Designing a minibinder against a DUF4258 domain-containing protein

The target is a DUF4258 domain-containing protein from unclassified Euryarchaeota.

Target sequence: MLPFDIDEISIDVSKHFRNTWMRKWNWDQFDLREALREAYRVSRLGGMKWEVFVRKHGGKKLVIVYDAQTEEVFVITGAEG

Starting minibinder: MSEEERGLSPEARELAMETIEWMARQYMKRFPDLYEELEESEDREEVVERGRERFMEYARENPEEFSSVEEAERVFDRMVELMLRALQ

Predicted structure:
């Protein structure tokens, strides 16, 4: 279960994630939010960092930073599987 | 550069830096007095060191917000860098 309410958070992305993974996957911001909504496994990496596993045209992993005080998320990078 | 960063590819180092910068901007919102103190001071080094002490105390009181003491130190260093750049 995500540590935040997917309908309430603000989502930003790193330049790398936007230019590499979002482009490769043909995702816009709506696609990213919907992928996070469909997360099937979530684990904390330490501090504000989390791994989020999603199913969207195959398995994918997102690495994010979540600031609970501001309800903001920053997507650092992704991976297949 | 930290010991963790020395073993990373150039791409991985860039991602780590983007992350630290994003976190620094979040914490600048929480410590607005530091910028004001830097702007007003004739001894900025003293302001930075007092600010570091306060920030690291915050980090110790909120250990869940940082993956390590080293991360907290890097976030603080980046906060100061961004603030000094803005004051130029």
């Amino acid at each position: 279960m995500l540590p935040f309410d997917i309908d309430e958070i603000s989502i930003d992305v790193s330049k790398h994630f936007r230019n590499t993974w979002m482009r490769k996957w043909n995702w816009d911001q709506f696609d990213l939010r919907e992928a996070l909504r469909e997360a099937y496994r979530v684990s904390r990496l330490g501090g504000m960092k989390w791994e989020v596993f999603v199913r969207k045209h195959g398995g994918k992993k997102l690495v994010i930073v979540y600031d609970a005080q501001t309800e903001e998320v920053f997507v650092i990078t992704g991976a297949e599987g | 550069m930290s010991e963790e960063e020395r073993g990373l590819s150039p791409e991985a180092r860039e991602l780590a830096m983007e992350t630290i910068e994003w976190m620094a901007r979040q914490y600048m919102k929480r410590f607005p007095d530091l910028y004001e103190e830097l702007e007003e001071s004739e001894d900025r080094e003293e302001v930075v060191e007092r600010g570091r002490e306060r920030f690291m105390e915050y980090a110790r009181e909120n250990p869940e917000e940082f993956s390590s003491v080293e991360e907290a130190e890097r976030v603080f260093d980046r906060m100061v860098e961004l603030m000094l750049r803005a004051l130029q």

Every structure and every effect on binding described here is predicted by computation, and none has been measured.

Variant 1. We begin with Glu65Tyr, in a binder loop where the glutamate only grazes the target's Gly47, Met48 and Gln69. The modelled interface deteriorates. The tyrosine hydrogen-bonds to Gln69, and the binder's Leu15 settles against the target's Ile76, so the contacts alone do not explain the loss. Perhaps the ring is awkward for this loop to accommodate. We keep the starting sequence as the working design.

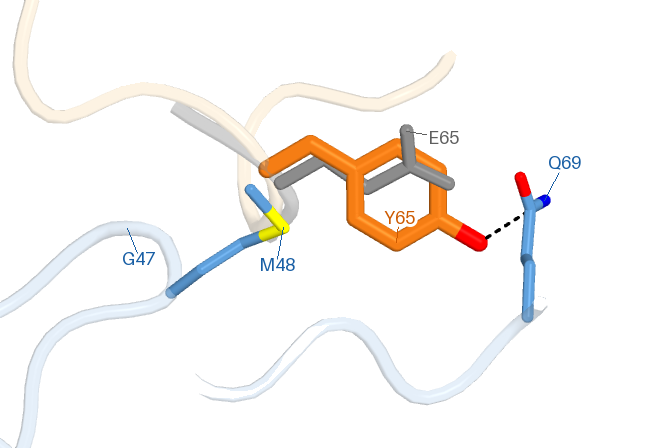
Glu65Tyr beside the target's Gly47, Met48 and Gln69, with the old side chain in gray, the new one in orange and target residues in blue. Dashes in these pictures mark polar contacts in a single prediction; the discussion ignores those that don't recur across predictions.

Variant 2. Next come Gln26Lys and Tyr58Asn. Gln26, on the binder's first helix, hydrogen-bonds to the target's Asp67, Thr70 and Glu72, while Tyr58, on the third helix, hydrogen-bonds to the target's Gln69. This variant scores far below the working design, and the prediction cannot place the binder reliably. Lysine lacks glutamine's ability to both donate and accept hydrogen bonds, and asparagine has much less reach than tyrosine. Either could be responsible, and we keep neither.

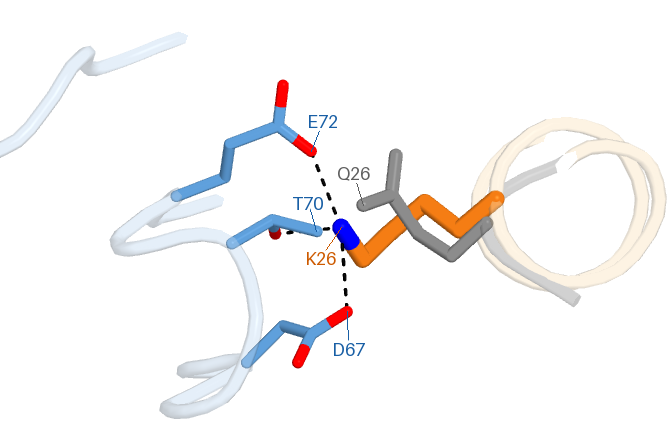
Gln26Lys with the target's Asp67, Thr70 and Glu72.

Variant 3. Here we pair Arg30Leu with Phe66Tyr. The binder's Arg30 forms a salt bridge with the target's Asp67, and both hydrogen-bonds to and lies against its Gln69. Phe66, in the binder loop, just brushes the target's Gly47. The modelled interface deteriorates sharply. Leucine retains only the packing on Gln69, the tyrosine stays peripheral, and the binder's Gln26 loses its bond to Asp67. A nonpolar side chain probably serves this polar patch poorly, though the changes are not separated. Both are dropped.

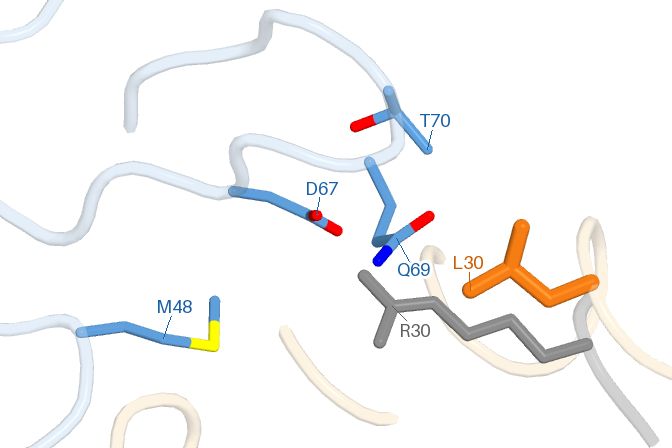
Arg30Leu near the target's Met48, Asp67, Gln69 and Thr70.

Variant 4. Now Ser67Glu, at a binder loop position that makes only glancing contact with the target's Gly46, Gly47 and Lys49. The modelled interface improves. Glutamate lies against Gly46 and Lys49 and forms a salt bridge with the lysine, while the binder's Leu15 and Thr19 pack on the target's Ile76. The longer side chain seems to span a gap that serine leaves open, with a complementary charge at its tip. This becomes the working design.

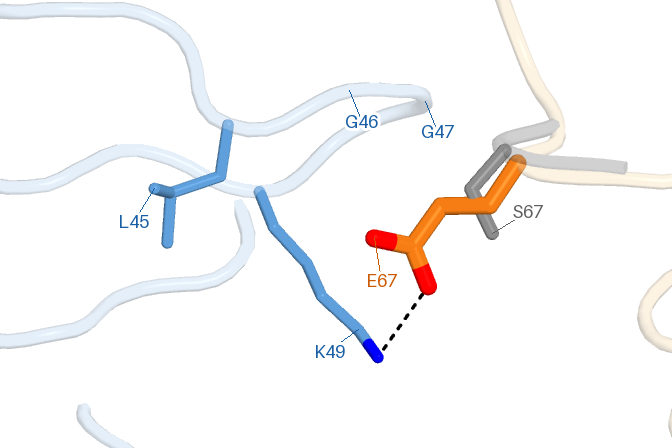
Ser67Glu alongside the target's Leu45, Gly46, Gly47 and Lys49.

Variant 5. Thr19Ile and Lys29Asn both fall on the binder's first helix, where Thr19 rests on the target's Ile76 and Lys29 pairs with its Glu72. The result scores far below the working design. Isoleucine adds contact with the target's Val65, but asparagine finds no lasting partner. The binder's Trp22 also leaves the target's Val73, and the binder's Glu71 loses its salt bridge to the target's Lys49. Removing the charge opposite Glu72 is a plausible cause, though the bulkier isoleucine may contribute. We discard both.

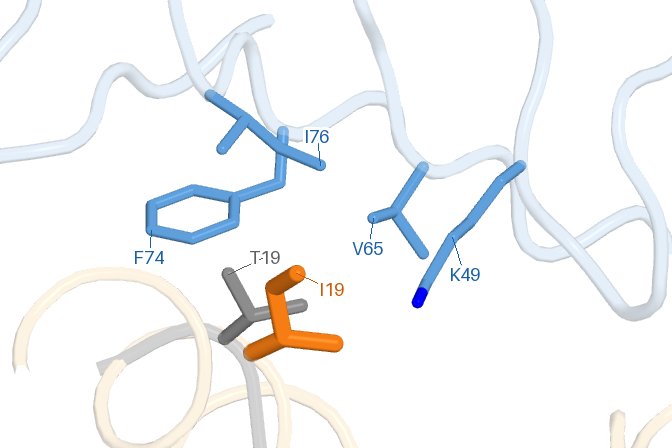
Thr19Ile among the target's Lys49, Val65, Phe74 and Ile76.

Variant 6. Staying on that helix, we make Leu15Ile and Tyr27Phe. The leucine packs against the target's His16 and Ile76, and the tyrosine against its Met48. This pair scores above the working design. Both new residues keep the same partners, and the binder's Glu18 gains a hydrogen bond to the backbone of His16. Shedding a hydroxyl may suit the nonpolar methionine, or branching at position 15 may subtly reseat the helix. We cannot apportion the credit, and both changes go forward.

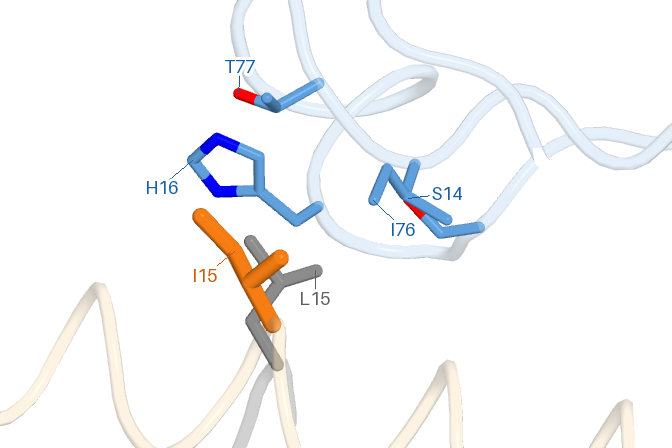
Leu15Ile with the target's Ser14, His16, Ile76 and Thr77.

Variant 7. Gln26Leu, on its own, replaces the binder's amide that hydrogen-bonds to the target's Asp67, Thr70 and Glu72. The modelled interface deteriorates. Leucine packs on the target's Met48 and Asp67, and the binder's Met23 also reaches Met48, but the hydrogen bonds from position 26 are gone. So is the one between the binder's Tyr58 and the target's Gln69. Extra packing apparently cannot make up for leaving polar groups without a partner, so the glutamine stays.

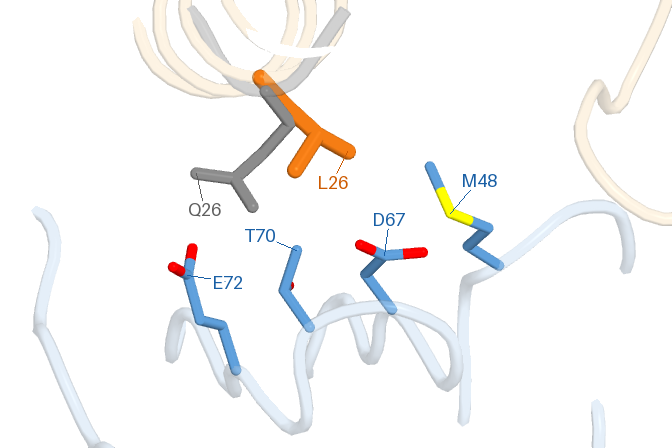
Gln26Leu facing the target's Met48, Asp67, Thr70 and Glu72.

Variant 8. We turn to Glu18Lys with Arg30His. The binder's Glu18 lies along the target's Ser14 and Lys15 and hydrogen-bonds to the backbone of Lys15 and His16. The binder's Arg30 pairs with the target's Asp67 and packs on its Gln69. We see a steep deterioration in the modelled interface. Histidine keeps the packing and trades the salt bridge for a hydrogen bond. Lysine moves to the target's Ile76, and the binder's Glu11 and Ile15 stop packing on His16. Lysine cannot accept backbone hydrogen bonds, which may loosen this end of the helix. Neither change is kept.

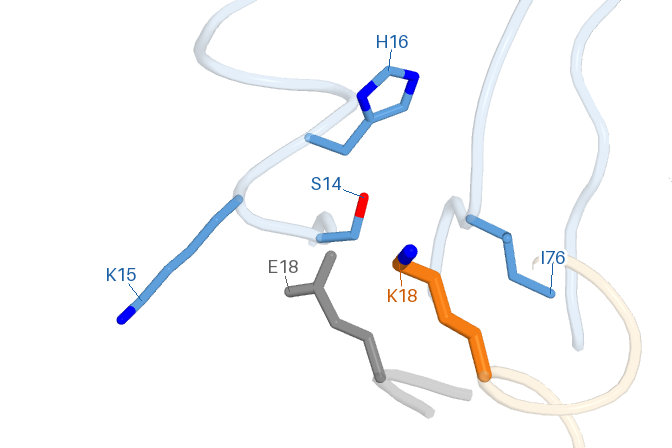
Glu18Lys near the target's Ser14, Lys15, His16 and Ile76.

Variant 9. Arg30Gln comes with Glu65Leu. In the binder, the arginine engages the target's Asp67 and Gln69, while the glutamate skims its Gly47, Met48 and Gln69. The variant scores about level with the working design. Glutamine hydrogen-bonds to Gln69, leucine touches Gly47 and Met48 only lightly, and the binder's Gln26 loses its bond to the target's Glu72. The salt bridge at position 30 therefore seems dispensable in this pairing, although a gain from leucine could be masking a cost. The working design stands.

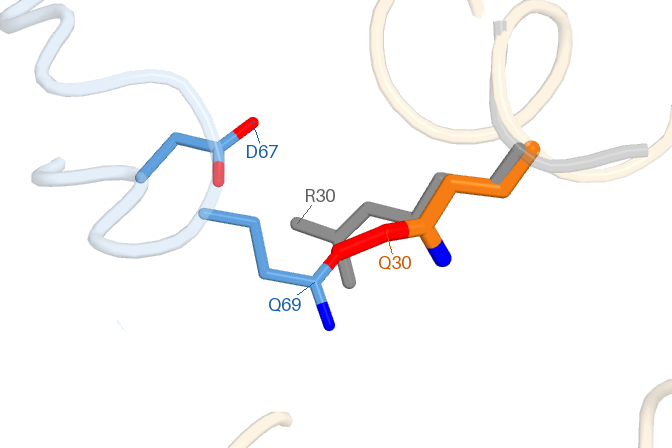
Arg30Gln with the target's Asp67 and Gln69.

Variant 10. Glu49Arg reverses a charge on the binder's third helix, at a position with no persistent contact with the target. The modelled interface holds steady. Arginine finds no partner either, and the binder's Ile15 slips off the target's Ile76 at no evident cost. This charge is probably too remote to matter, and we leave it as it was.

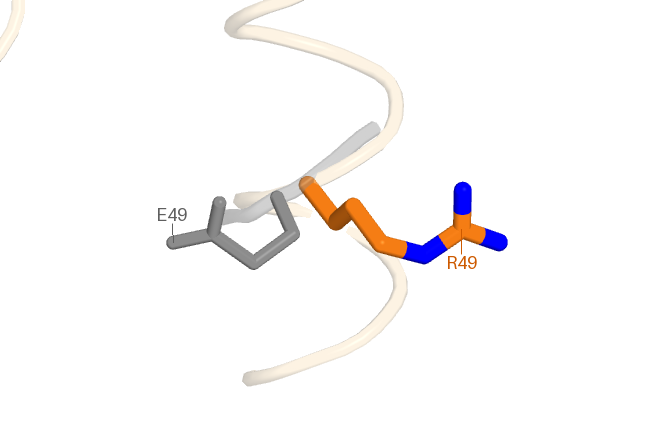
Glu49Arg, with no target residue near enough to draw.

Variant 11. Now we combine Gln26His and Arg30Lys. The binder's glutamine bonds to the target's Asp67, Thr70 and Glu72, and its arginine meets Asp67 and Gln69. The combination scores far below the working design. Lysine preserves the salt bridge and hydrogen-bonds to Gln69, but histidine bonds only to Glu72, and the binder's Trp22 loses its packing on Asp67 and Glu72. Suspicion falls mainly on the rigid histidine ring, which may not match glutamine's geometry, though lysine is not cleared. We set both aside.

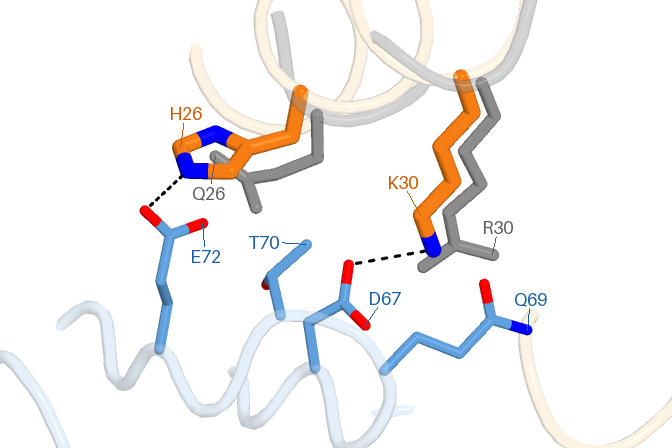
Gln26His and Arg30Lys opposite the target's Asp67, Gln69, Thr70 and Glu72.

Variant 12. Arg30Glu and Glu65Val alter the binder's salt bridge to the target's Asp67 and its faint loop contact around the target's Met48. The modelled interface deteriorates badly. Valine packs on Met48, and their backbones form a hydrogen bond. The new glutamate, however, sits close to the negatively charged Asp67, and the binder's Gln26 loses its bond to the target's Glu72. Repulsion between like charges is the likeliest explanation, and neither change survives.

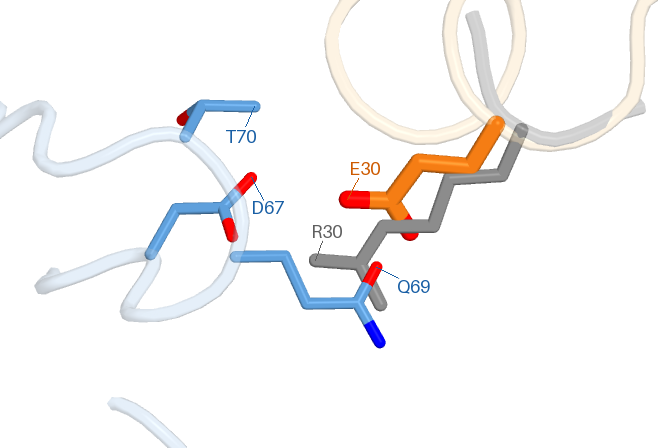
Arg30Glu beside the target's Asp67, Gln69 and Thr70.

Variant 13. Glu14Lys and Glu65Lys reverse two binder charges, the first at the fringe of the target's His16 and the second at the fringe of its Gly47, Met48 and Gln69. This scores below the working design. Lys14 has no stable contact, and Lys65 packs on Met48. The target's Gln69 gains a hydrogen bond from the binder's Arg30 but loses the one from its Tyr58. These shifts explain little, though added positive charge may be unwelcome near the target's Lys15 and Lys49. Both are left behind.

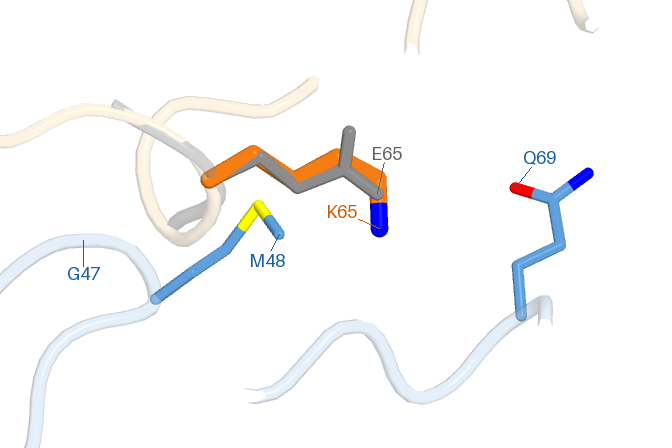
Glu65Lys next to the target's Gly47, Met48 and Gln69.

Variant 14. We pair Ile20Leu with Glu65Leu. Ile20, on the binder's first helix, has no regular contact with the target, and Glu65 is again the loop residue grazing the target's Met48. The modelled interface improves. Leu65 packs on Met48, and the binder's Arg30 hydrogen-bonds to the target's Gln69, although a few contacts fade, including the binder's Ile15 on the target's Ile76. Leucine plausibly suits the methionine better than a charged side chain does. Leu20 remains out of contact but could help the binder's own fold. Both changes join the working design.

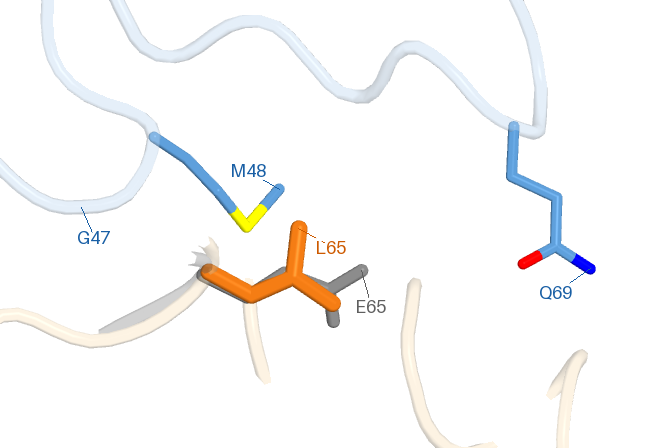
Glu65Leu with the target's Gly47, Met48 and Gln69.

Variant 15. Next are Ile15Glu and Glu67Met. The binder's Ile15 rests on the target's His16, while its Glu67 lies on the target's Gly46 and pairs with Lys49. The modelled interface is essentially unchanged. Glu15 shifts to the target's Ile76 and Thr77, methionine packs on Gly46 and Lys49, and the binder's Glu71 takes over the salt bridge. That substitute partner may explain why position 67 can give up its charge. With no gain, we adopt neither change.

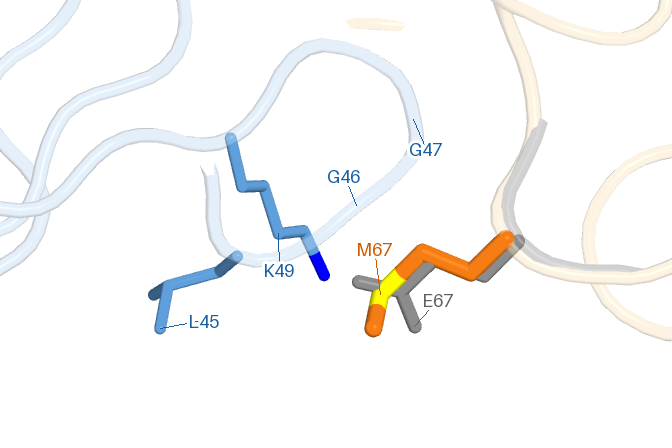
Glu67Met along the target's Leu45, Gly46, Gly47 and Lys49.

Variant 16. Glu18Tyr alone replaces the binder residue that packs on the target's Ser14 and Lys15 and hydrogen-bonds to the Lys15 backbone. It scores far below the working design. The ring contacts the target's Ser14, His16 and Ile76, but the backbone bond disappears, and the binder's Glu11 and Ile15 both come away from His16. As with lysine here, losing the carboxylate seems to unseat this end of the helix despite new contacts elsewhere. We keep the glutamate.

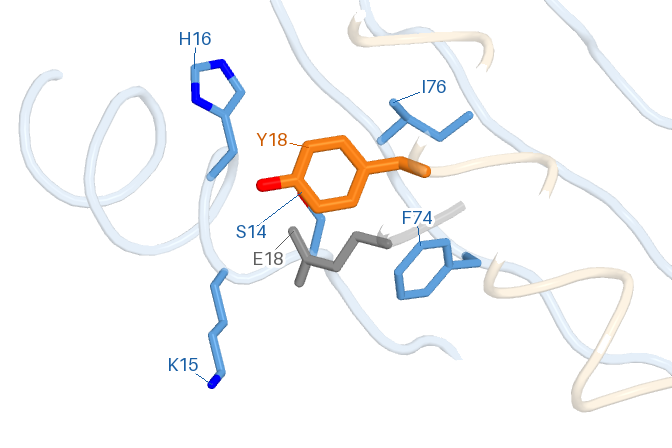
Glu18Tyr among the target's Ser14, Lys15, His16, Phe74 and Ile76.

Variant 17. Trp22Met changes a residue in the middle of the binder's first helix, where the tryptophan spreads across the target's Val65, Glu72, Val73 and Phe74. The modelled interface deteriorates severely. Methionine reaches only Phe74, and the binder's Leu65 loses its hold on the target's Met48. A thin, flexible side chain presumably cannot cover these strands as a broad, flat ring does. Tryptophan remains.

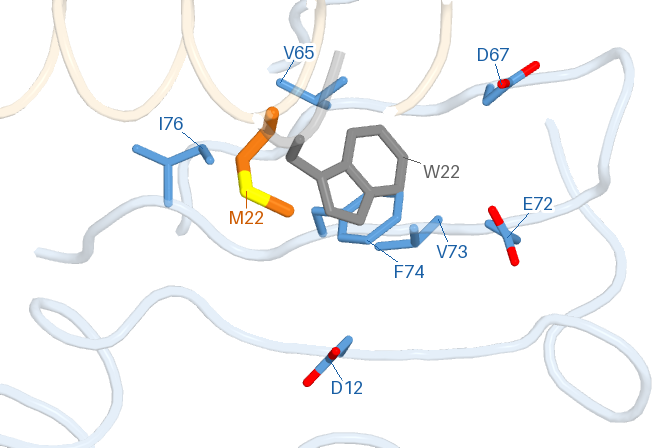
Trp22Met over the target's Val65, Glu72, Val73 and Phe74.

Variant 18. We try Ile15Leu with Glu67Asp. In the binder, the isoleucine sits on the target's His16, and the glutamate contacts its Gly46 and pairs with its Lys49. The pair scores much like the working design. Leucine packs on His16 and the target's Ile76, while the binder's Glu11 loses contact with His16. Aspartate keeps the salt bridge and hydrogen-bonds to the target's Gly47 backbone. These look like even trades, and the working design stays.

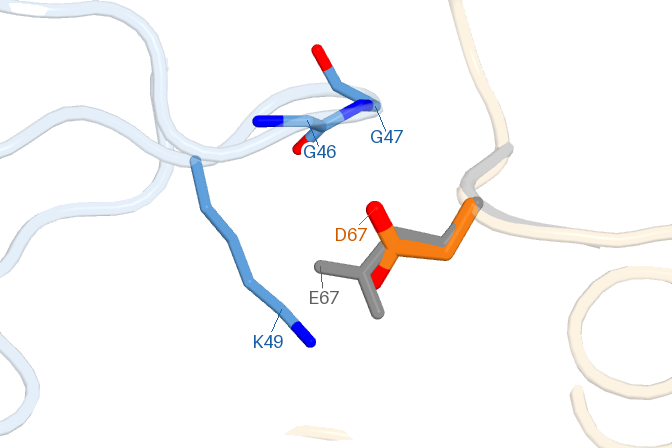
Glu67Asp, from the paired change, with the target's Gly46, Gly47 and Lys49.

Variant 19. Glu67Asp by itself shortens the binder side chain that meets the target's Gly46 and Lys49. The modelled interface neither improves nor deteriorates appreciably. Aspartate again bonds to the target's Gly47 backbone and pairs with Lys49, as does the binder's Glu71. Either acid seems to serve, and comparison with the previous variant suggests that leucine and isoleucine are nearly interchangeable at position 15. We retain Glu67.

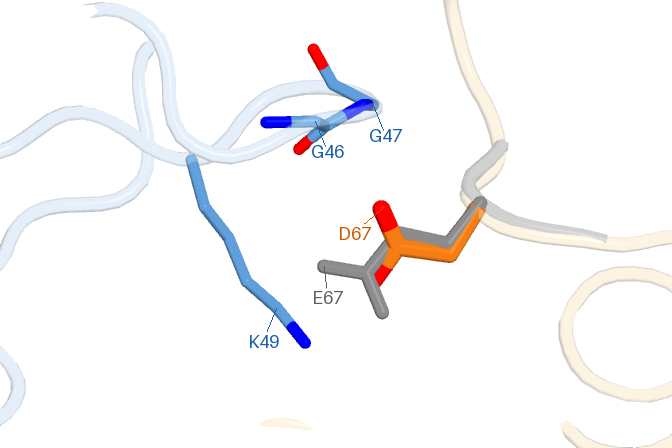
Glu67Asp, as a single change, with the target's Gly46, Gly47 and Lys49.

The best design overall is variant 14, which carries Leu15Ile, Ile20Leu, Tyr27Phe, Glu65Leu and Ser67Glu. It scores far above the starting design, and its interface is predicted with confidence.

Final sequence: MSEEERGLSPEAREIAMETLEWMARQFMKRFPDLYEELEESEDREEVVERGRERFMEYARENPELFESVEEAERVFDRMVELMLRALQ

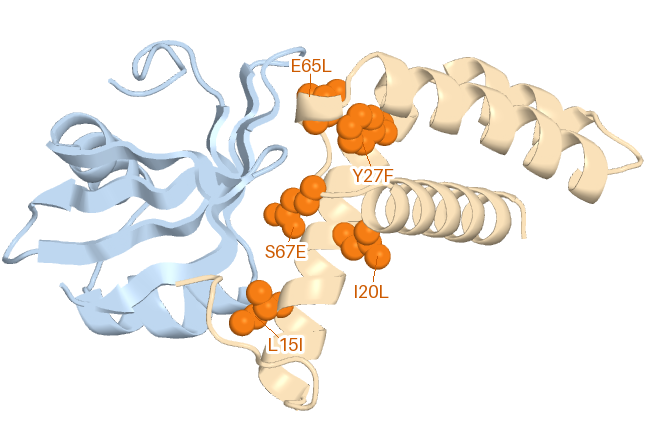
The final complex, with the target in pale blue, the binder in pale orange and side chains that differ from the start as orange spheres.

So what does this target want? The predictions favor a helix anchored by three binder residues. Position 22 calls for a broad aromatic, tryptophan, over the target's Val65 and its strand from Glu72 to Phe74. Position 18 calls for glutamate against the backbone of the target's Lys15. Position 26 calls for glutamine, bonding to the target's Asp67, Thr70 and Glu72. On evidence from paired changes only, the predictions also favor the binder's Lys29 and Arg30 opposite the target's acidic Glu72 and Asp67, although glutamine at 30 is tolerated alongside Leu65.

Around these anchors, they favor nonpolar binder residues, Phe27 and Leu65, against the target's Met48, and an acid at binder position 67 reaching the target's Lys49. Methionine can stand in there, in a variant where the binder's Glu71 supplies the charge, and position 15 is also forgiving. In the binder, they disfavor a slimmer residue at 22, tyrosine at 18 or 65 and leucine at 26, and probably also lysine at 18 or a negative charge at 30. Added packing is seldom predicted to pay when it displaces a well-matched polar contact.